Scientist: The target is an IDEAL domain-containing protein from Bacillaceae, possibly a single domain of it: MSHLNKHQKNEIVPFTAVTNETSMYQKEAEMVLLKSQISFQKGQLLDKIDKTLINRDEQKFSELSKQYIQLLNQYSYLN

The starting antibody Fv, with heavy (HC) and light (LC) chains each numbered sequentially, is: VH: QVQLQQPGTDLVKPGASVKLSCKASGYTSDLYLFHWVKQRPGQGLEWIGNINLASEITNQNEKFKNKATLTVDKSSSTAYMHLSSLTSEDSAVYYCAIWYNGNDYWGQGTTLTVSS VL: DIVMTQSQKFMSTSVGDRVSVTCKASQNVENYVAWYQQKPGQSPKALIYSGSTRYSGVPDRFTGSGSGTDFTLTISDVQSEDLTEYFCEQGGELPNTFGGGTKLEIK

This is the structural model for those sequences.
Amino acid sequence: MSHLNKHQKNEIVPFTAVTNETSMYQKEAEMVLLKSQISFQKGQLLDKIDKTLINRDEQKFSELSKQYIQLLNQYSYLN
Amino acid sequence: QVQLQQPGTDLVKPGASVKLSCKASGYTSDLYLFHWVKQRPGQGLEWIGNINLASEITNQNEKFKNKATLTVDKSSSTAYMHLSSLTSEDSAVYYCAIWYNGNDYWGQGTTLTVSS
Amino acid sequence: DIVMTQSQKFMSTSVGDRVSVTCKASQNVENYVAWYQQKPGQSPKALIYSGSTRYSGVPDRFTGSGSGTDFTLTISDVQSEDLTEYFCEQGGELPNTFGGGTKLEIK
């Protein structure tokens, strides 16, 4: 993406300063959305794991508990 | 190895309430689902419900929805069952149990006696 | 609620015999049945889960079989310590439910 800002130098905030501020805001918003999505997935996964504990289904428990640990690692990384 | 510790006995009066405890000890995951089971003298076993230690989400037998309330304290790995409006029909042994990854653990049971 | 029926409350047997304890579910529970042994004054001891899987430390004379609605716990070469009570439990559909129990007695 290319553009020229030469013609508007007198009236505009430097492009670098505007871009950095906007980029920080977008990154923060994306992080909030990602954390919310992970939190929701965690709750859904715990419900499925509980069903395997009620059924005593060892194979499904093993599969789902691995996914749970992976999700916890993602959550820890974001915090 | 997991051990489930329950108080041995409790004696209460009709109409009172009691809070039974079940403490899990040993090195364990926090994916525990604590089950509660009732056994009246000379009778079979009744599943009361369960509670997940991590999520605190419960599943409960409809028969016990107005009798038993299940809670947990994650920091002590302890499950609690509050029994309300006690009658002689609540006199029983109450077990807690965990099934986890191919292993089955039971507490020794708390014998509750409701007597005037 | 799924009813788990153990049709015989008492069964007479002798040391060295082979005995089968049955449990019937009122509807299909796949293989989500567990078997327990309970001696007087003790908590239940789990023997079998998933219909036929033995827990670690359970003697191989205990065998679980069946699926769907009809389940069997078979004890080969009965020992004196086996003369006690046995329960089935289904975990296929909430609420979990137990059979009424079967007491093995000396003949």
């Amino acid at each position: 993406m290319s553009h020229l800002n030469k013609h508007q130098k007198n009236e505009i905030v430097p492009f670098t300063a505007v871009t950095n501020e906007t980029s920080m805001y977008q990154k923060e918003a994306e992080m909030v959305l990602l954390k919310s999505q992970i939190s929701f997935q965690k709750g859904q996964l715990l419900d499925k794991i509980d069903k395997t504990l009620i059924n005593r289904d060892e194979q499904k428990f093993s599969e789902l508990s691995k996914q749970y640990i992976q999700l916890l690692n993602q959550y820890s990384y974001l915090n | 190895q997991v051990q489930l510790q329950q108080p041995g006995t409790d004696l209460v009066k009709p109409g009172a309430s009691v809070k039974l405890s079940c403490k899990a000890s040993g090195y364990t995951s926090d994916l525990y689902l604590f089950h509660w089971v009732k056994q009246r003298p000379g009778q079979g076993l009744e599943w009361i419900g369960n509670i997940n230690l991590a999520s605190e989400i419960t599943n409960q037998n409809e028969k016990f929805k107005n009798k038993a309330t299940l809670t947990v304290d994650k920091s002590s790995s302890t499950a609690y069952m509050h029994l309300s409006s006690l009658t002689s029909e609540d006199s029983a042994v109450y077990y807690c149990a965990i099934w986890y990854n191919g292993n089955d653990y039971w507490g020794q049971g708390t014998t509750l006696t409701v007597s005037s | 609620d799924i009813v788990m029926t153990q049709s015989q409350k008492f069964m007479s047997t002798s040391v060295g015999d082979r005995v089968s304890v049955t449990c019937k579910a009122s509807q299909n529970v796949e293989n989500y049945v567990a078997w327990y042994q309970q001696k007087p004054g003790q908590s239940p001891k789990a023997l079998i889960y998933s219909g036929s899987t033995r827990y670690s430390g359970v003697p191989d004379r205990f065998t679980g079989s069946g699926s769907g609605t009809d389940f069997t716990l078979t004890i080969s070469d009965v020992q004196s310590e086996d003369l006690t009570e046995y329960f089935c439990e289904q975990g296929g559909e909430l609420p979990n439910t137990f059979g009424g129990g079967t007491k093995l007695e000396i003949k």

Colleague: All structures and binding effects here are computed, and none has been checked by experiment.

Scientist: What happens with HC p.Gly102Ser and LC p.Tyr49Asp?

Colleague: The pair is predicted to impair binding severely, leaving no reliable pose. LC Tyr49, in the framework, lies against target Arg56 and Glu58 and hydrogen-bonds to Glu58, which HC Gly102 grazes. Aspartate would put a negative charge near that glutamate, though either replacement could be responsible.

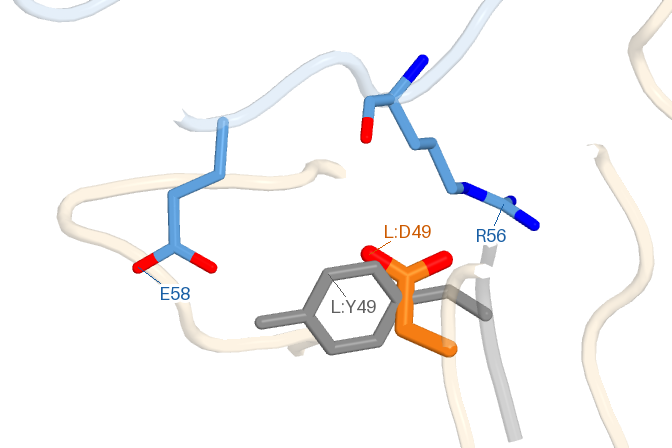
LC p.Tyr49Asp beside target Arg56 and Glu58, with the old side chain gray, the new one orange and target residues blue. The close-ups each come from a single predicted structure, whose polar contacts are dashed; the text follows the consensus of the predictions, so the two can differ.

Scientist: And HC p.Leu33Tyr with LC p.Tyr49Leu?

Colleague: That ranks far lower, with no dependable pose. HC Leu33, in CDR-H1, nestles against target Asp50, Leu53 and Ile54, where tyrosine may be too bulky. Leucine at LC 49 also cannot hydrogen-bond to target Glu58.

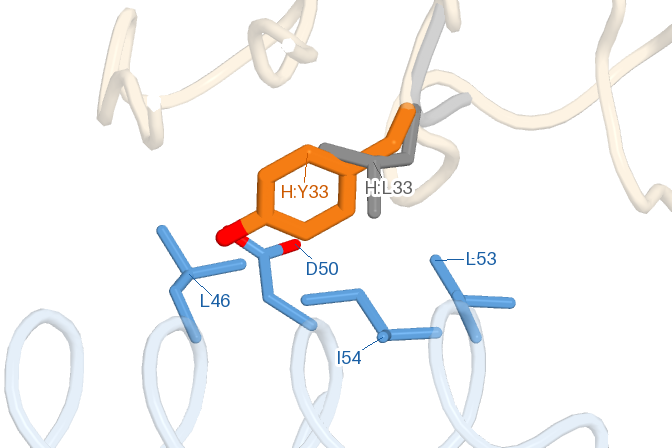
HC p.Leu33Tyr laid onto the parent pose, near target Leu46, Asp50, Leu53 and Ile54.

Scientist: What about HC p.Leu33Phe and HC p.Tyr100Leu?

Colleague: The modelled interaction gets much weaker, and its geometry is uncertain. A ring at HC 33 may again crowd the target helix, while CDR-H3 gives up the aromatic Tyr100 that rests on target Phe61.

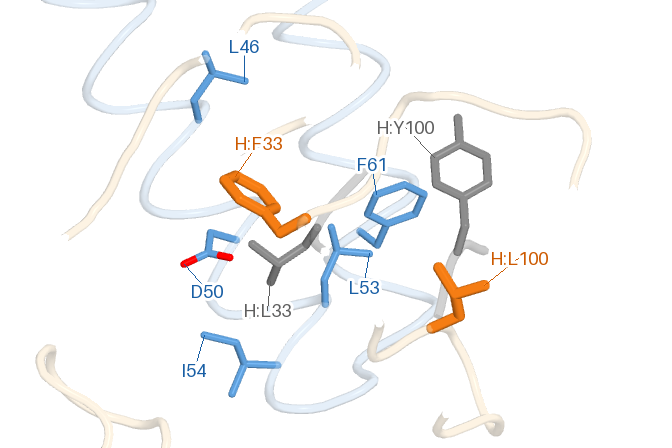
HC p.Leu33Phe and p.Tyr100Leu near target Leu46, Asp50, Leu53, Ile54 and Phe61.

Scientist: How does a round of HC p.Ala54Leu, p.Ile57Lys and p.Asp104Glu with LC p.Gly92Asp fare?

Colleague: It is predicted to improve binding and becomes the parent sequence. In CDR-H2, Leu54 reaches target Leu46, and Lys57 forms a salt bridge with target Asp47, which isoleucine only brushed. The longer HC Glu104 bridges to target Arg56, while LC Asp92 merely skims target Lys51 and Asn55. The charge pairs plausibly help, but no replacement is isolated.

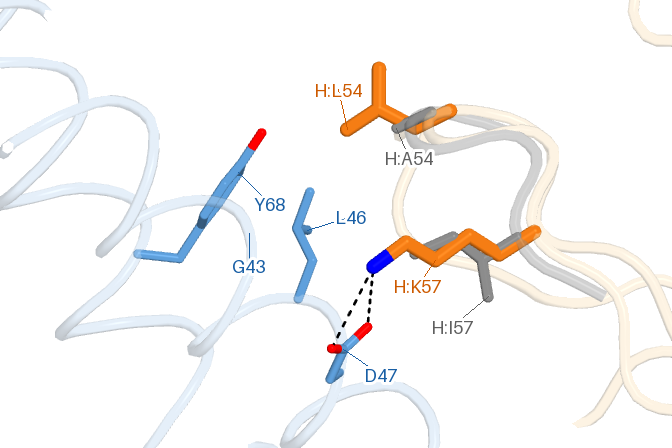
HC p.Ile57Lys and p.Ala54Leu with target Gly43, Leu46, Asp47 and Tyr68.

Scientist: Next, HC p.Leu33Asn, p.Gly102His and p.Glu104Trp with LC p.Tyr32Lys?

Colleague: This ranks far below the parent sequence and yields no trustworthy pose. Tryptophan cannot keep the salt bridge to target Arg56, HC 33 turns polar, and CDR-L1 loses the tyrosine that hydrogen-bonds to target Asp57. Any of these might matter.

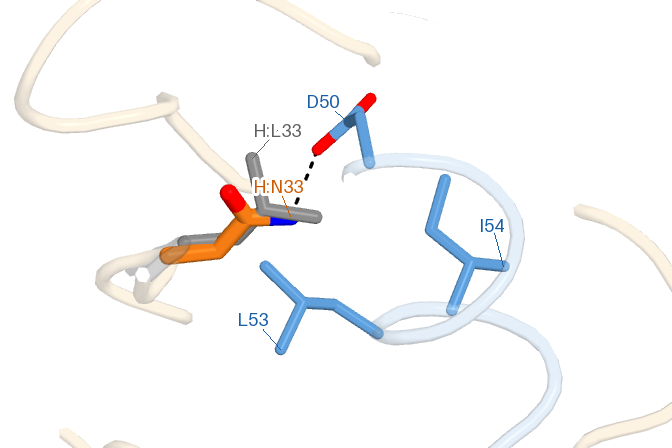
HC p.Leu33Asn beside target Asp50, Leu53 and Ile54.

Scientist: What do LC p.Gly91Asn and p.Leu94Phe do in CDR-L3?

Colleague: The modelled interaction weakens. Asn91 keeps the backbone hydrogen bond to target Asn55 and adds packing, and Phe94 still meets target Ile54. However, LC Tyr32 leaves target Asp57, and HC Trp99 takes over from HC Tyr100 on target Phe61, suggesting that the added bulk shifts the fit.

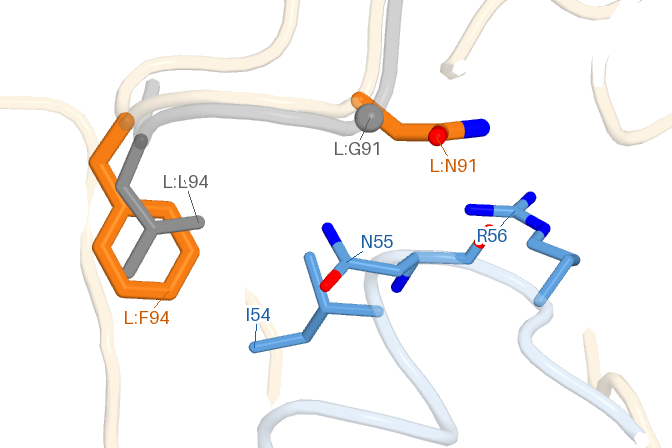
LC p.Gly91Asn and p.Leu94Phe with target Ile54, Asn55 and Arg56.

Scientist: And HC p.Leu31Ser with LC p.Glu89Arg?

Colleague: Predicted binding is badly impaired, and no convincing pose emerges. LC Glu89 pairs with target Arg56, so arginine there probably brings repulsion. Serine also removes the leucine that leans on target Tyr68.

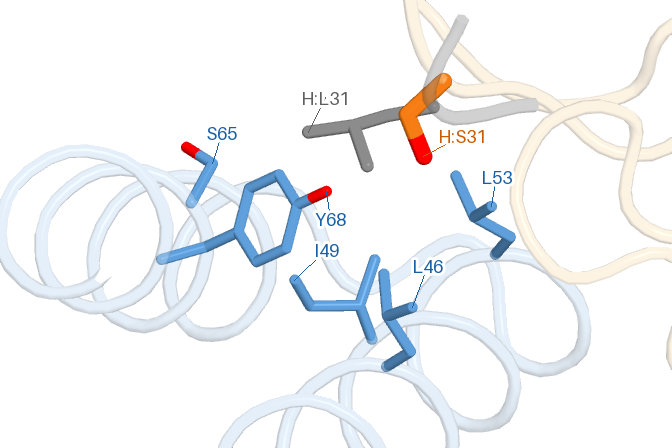
HC p.Leu31Ser laid onto the parent pose, near target Leu46, Ile49, Leu53, Ser65 and Tyr68.

Scientist: How about HC p.Leu33Ile and LC p.Tyr32Arg?

Colleague: They rank much lower. HC Ile33 loses target Ile54, and LC Arg32 keeps target Asn55 but forms no salt bridge with Asp57, losing tyrosine's hydrogen bond there. HC Tyr100 and Asn101 also come away from target Phe61.

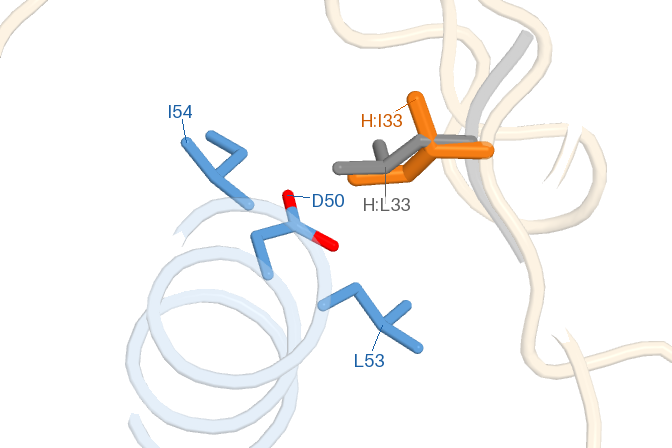
HC p.Leu33Ile against target Asp50, Leu53 and Ile54.

Scientist: What follows from LC p.Ser50Glu and p.Asn96Phe?

Colleague: A far weaker modelled interaction, without a settled pose. LC Ser50 hydrogen-bonds to the backbone of target Arg56, and LC Asn96 lightly touches target Ile54 and Arg56. The larger side chains may not fit there.

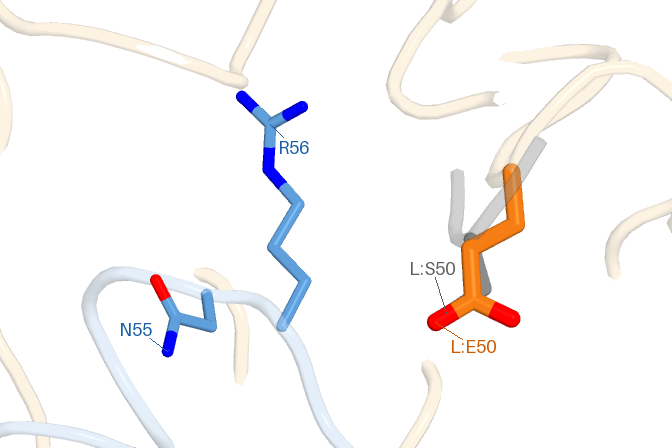
LC p.Ser50Glu near target Asn55 and Arg56.

Scientist: Now HC p.Leu33Ser, p.Glu56Gly and p.Asn101Asp with LC p.Asn96Leu?

Colleague: The ranking hardly moves, so the parent sequence stays. HC Ser33 trades packing for a hydrogen bond to target Asp50, and HC 56 has no steady contact either way. HC Asp101 stays on target Phe61 but nears the like-charged Glu58, while LC Leu96 grazes target Ile54. Gains and losses may cancel.

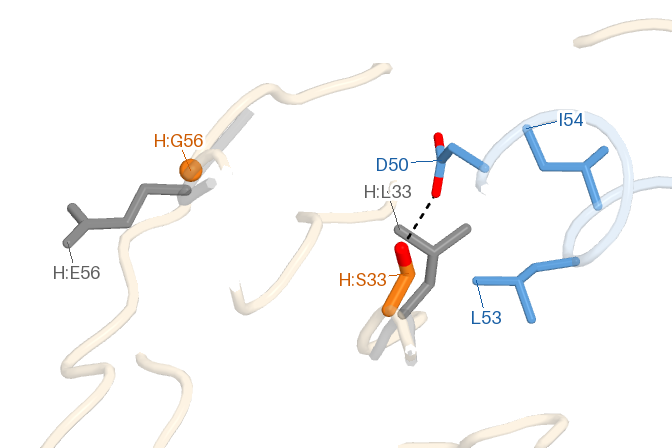
HC p.Leu33Ser and p.Glu56Gly, shown with target Asp50, Leu53 and Ile54.

Scientist: What about LC p.Tyr32Ala, p.Tyr49Leu, p.Ser50Thr and p.Tyr55Arg?

Colleague: These are predicted to impair binding greatly, and the pose is unresolved. They remove the tyrosines that hydrogen-bond to target Asp57 and Glu58, alter the serine holding the Arg56 backbone, and put a positive charge near that arginine. The target's loop probably loses too much support.

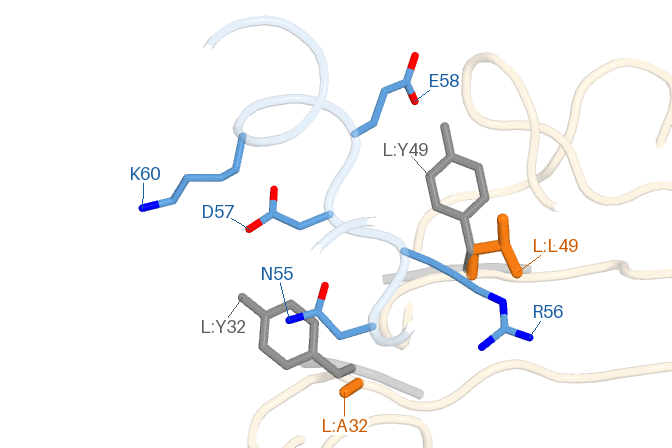
LC p.Tyr32Ala and p.Tyr49Leu with target Asn55, Arg56, Asp57, Glu58 and Lys60.

Scientist: And just HC p.Asn101Asp with LC p.Asn96Leu?

Colleague: This pair ranks higher and is carried forward. The contacts don't explain why: HC 101 leaves target Phe61, and LC Leu96 only brushes target Ile54. The comparison suggests that the accompanying HC p.Leu33Ser and p.Glu56Gly together offset this gain earlier.

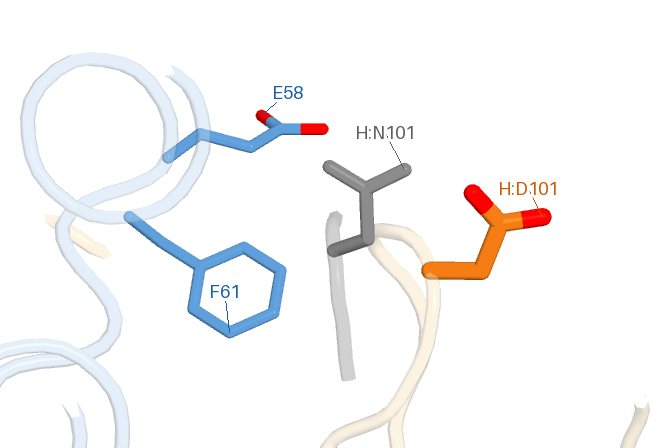
HC p.Asn101Asp near target Glu58 and Phe61.

Scientist: Then HC p.Tyr32Phe and p.Leu33Ile with LC p.Asn31Lys and p.Gly91Ala?

Colleague: Predicted binding is essentially unchanged, and none is kept. HC Phe32 and LC Lys31 make only glancing contacts, while LC Ala91 adds packing on target Asn55. HC Ile33 now meets target Asp50, Leu53 and Ile54, so isoleucine can fit in this setting.

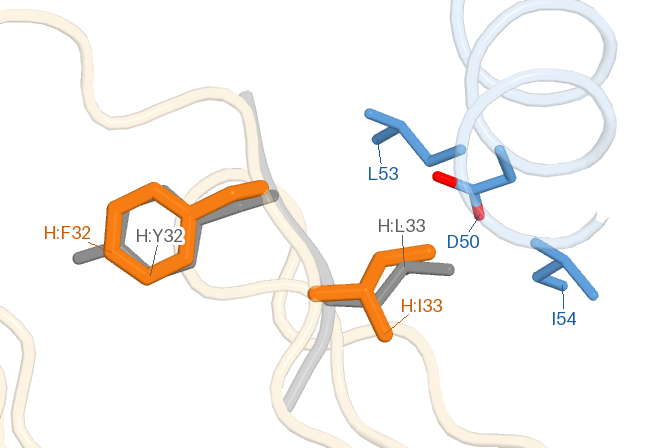
HC p.Leu33Ile and p.Tyr32Phe with target Asp50, Leu53 and Ile54.

Scientist: What comes of HC p.Asn52Tyr and p.Trp99Asn?

Colleague: The design ranks far lower and has no credible pose. HC Trp99 spans target Leu53, Arg56 and Glu58, a surface asparagine is too small to cover. Tyrosine may also disrupt the hydrogen bond from HC 52 to target Asp50.

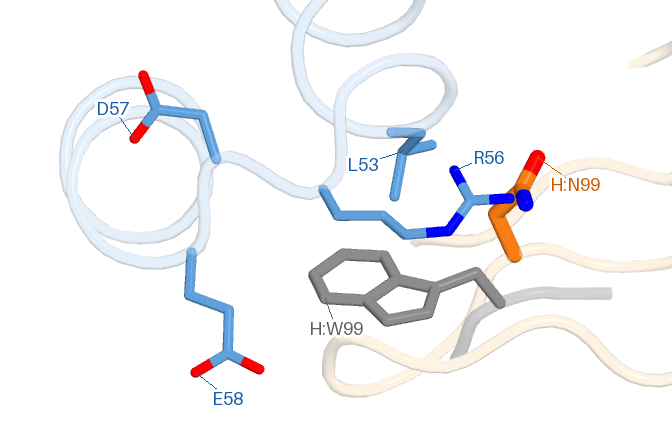
HC p.Trp99Asn with target Leu53, Arg56, Asp57 and Glu58.

Scientist: And HC p.Gly102Asp with LC p.Tyr32Arg?

Colleague: They rank level with the parent sequence, which stays. HC Asp102 touches target Glu58 despite their like charges, and LC Arg32 keeps target Asn55 without bonding to Asp57. Arginine there is thus tolerable in some contexts.

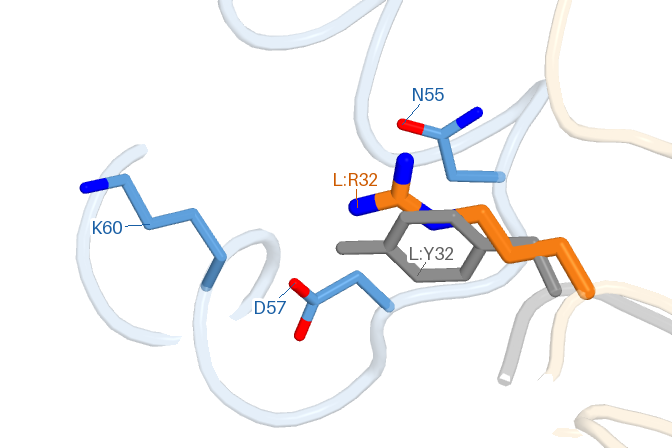
LC p.Tyr32Arg near target Asn55, Asp57 and Lys60.

Scientist: How do LC p.Tyr32His and p.Gly91Arg compare?

Colleague: The modelled interaction gets weaker. LC His32 lacks the hydrogen bond to target Asp57. LC Arg91 lies against target Asn55 and Arg56, plausibly repelling the latter, which also loses its hydrogen bond from LC Tyr36.

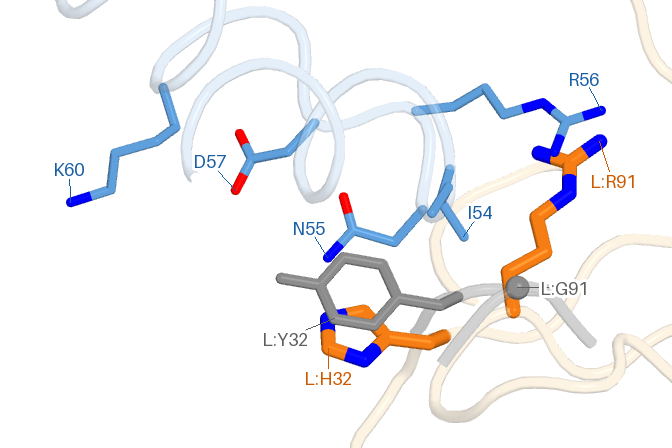
LC p.Gly91Arg and p.Tyr32His with target Ile54, Asn55, Arg56, Asp57 and Lys60.

Scientist: What about HC p.Leu33Val, p.Asn50Gln and p.Asn52Met with LC p.Gly91Asn?

Colleague: That round is predicted to impair binding. HC Val33 no longer reaches target Ile54. HC Gln50 takes over the hydrogen bond to target Asp50, HC Met52 spreads over Leu46, Ile49 and Asp50, and LC Asn91 bonds to the target backbone. Yet LC Tyr32 and Ser50 lose their bonds to target Asp57 and Arg56, which may outweigh those additions.

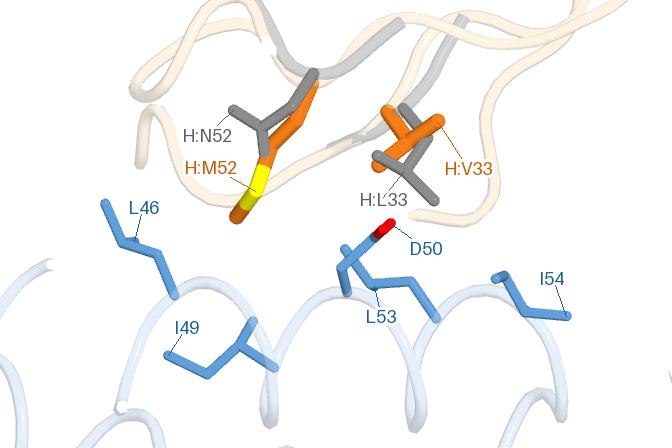
HC p.Asn52Met and p.Leu33Val with target Leu46, Ile49, Asp50, Leu53 and Ile54.

Scientist: And HC p.Ser55Thr with LC p.Gly91Leu?

Colleague: The modelled interaction gets stronger, so both are kept. HC Thr55 settles against target Leu46, which serine only grazed. LC Leu91 retains the backbone hydrogen bond and covers target Asn55 and Arg56 without adding charge. The extra packing may compensate for Arg56 losing its bonds to LC Tyr36 and Glu89.

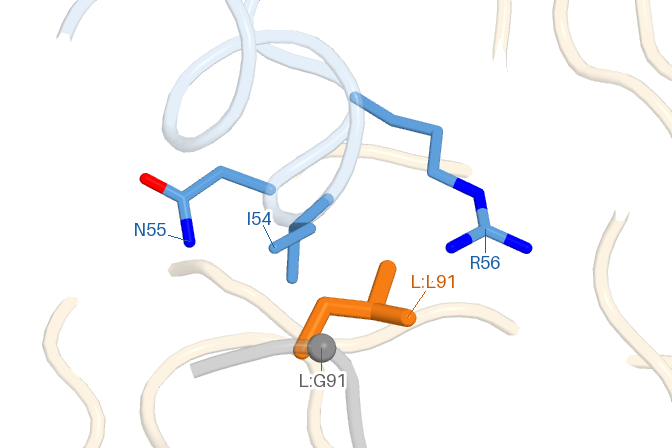
LC p.Gly91Leu with target Ile54, Asn55 and Arg56.

Scientist: Which design is best overall?

Colleague: That last one, which ranks far above the start, with moderate confidence in its predicted interface. It carries HC p.Ala54Leu, p.Ser55Thr, p.Ile57Lys, p.Asn101Asp and p.Asp104Glu, plus LC p.Gly91Leu, p.Gly92Asp and p.Asn96Leu: VH: QVQLQQPGTDLVKPGASVKLSCKASGYTSDLYLFHWVKQRPGQGLEWIGNINLLTEKTNQNEKFKNKATLTVDKSSSTAYMHLSSLTSEDSAVYYCAIWYDGNEYWGQGTTLTVSS VL: DIVMTQSQKFMSTSVGDRVSVTCKASQNVENYVAWYQQKPGQSPKALIYSGSTRYSGVPDRFTGSGSGTDFTLTISDVQSEDLTEYFCEQLDELPLTFGGGTKLEIK

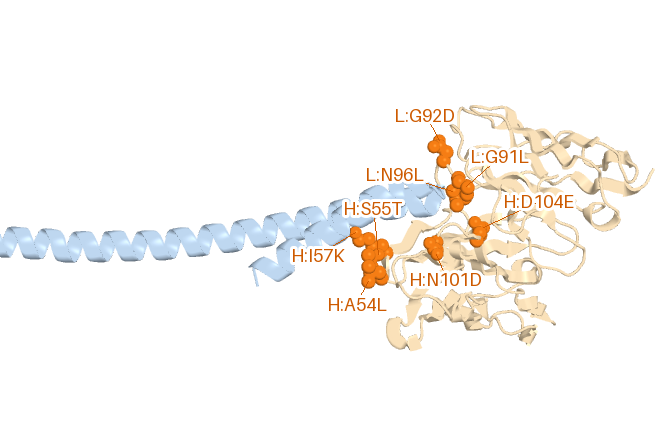
The final complex, with the target pale blue, the binder pale orange and side chains differing from the start as orange spheres.

Scientist: So what does this target want from a binder?

Colleague: The predictions favor surrounding target Arg56 with an acid at HC 104, tryptophan at HC 99 and uncharged packing from LC Leu91, with tyrosines at LC 32 and 49 bonding to target Asp57 and Glu58. On the helices, they favor leucines at HC 31 and 33 and LC 94 and 96 against target Ile49, Leu53, Ile54 and Phe61. HC Thr55 covers target Leu46, while HC Lys57 and Asn52 pair with target Asp47 and Asp50.

They disfavor positive charge beside target Arg56, rings at HC 33, and giving up HC Trp99 or LC Tyr49. Since every round combines replacements, these preferences remain inferences.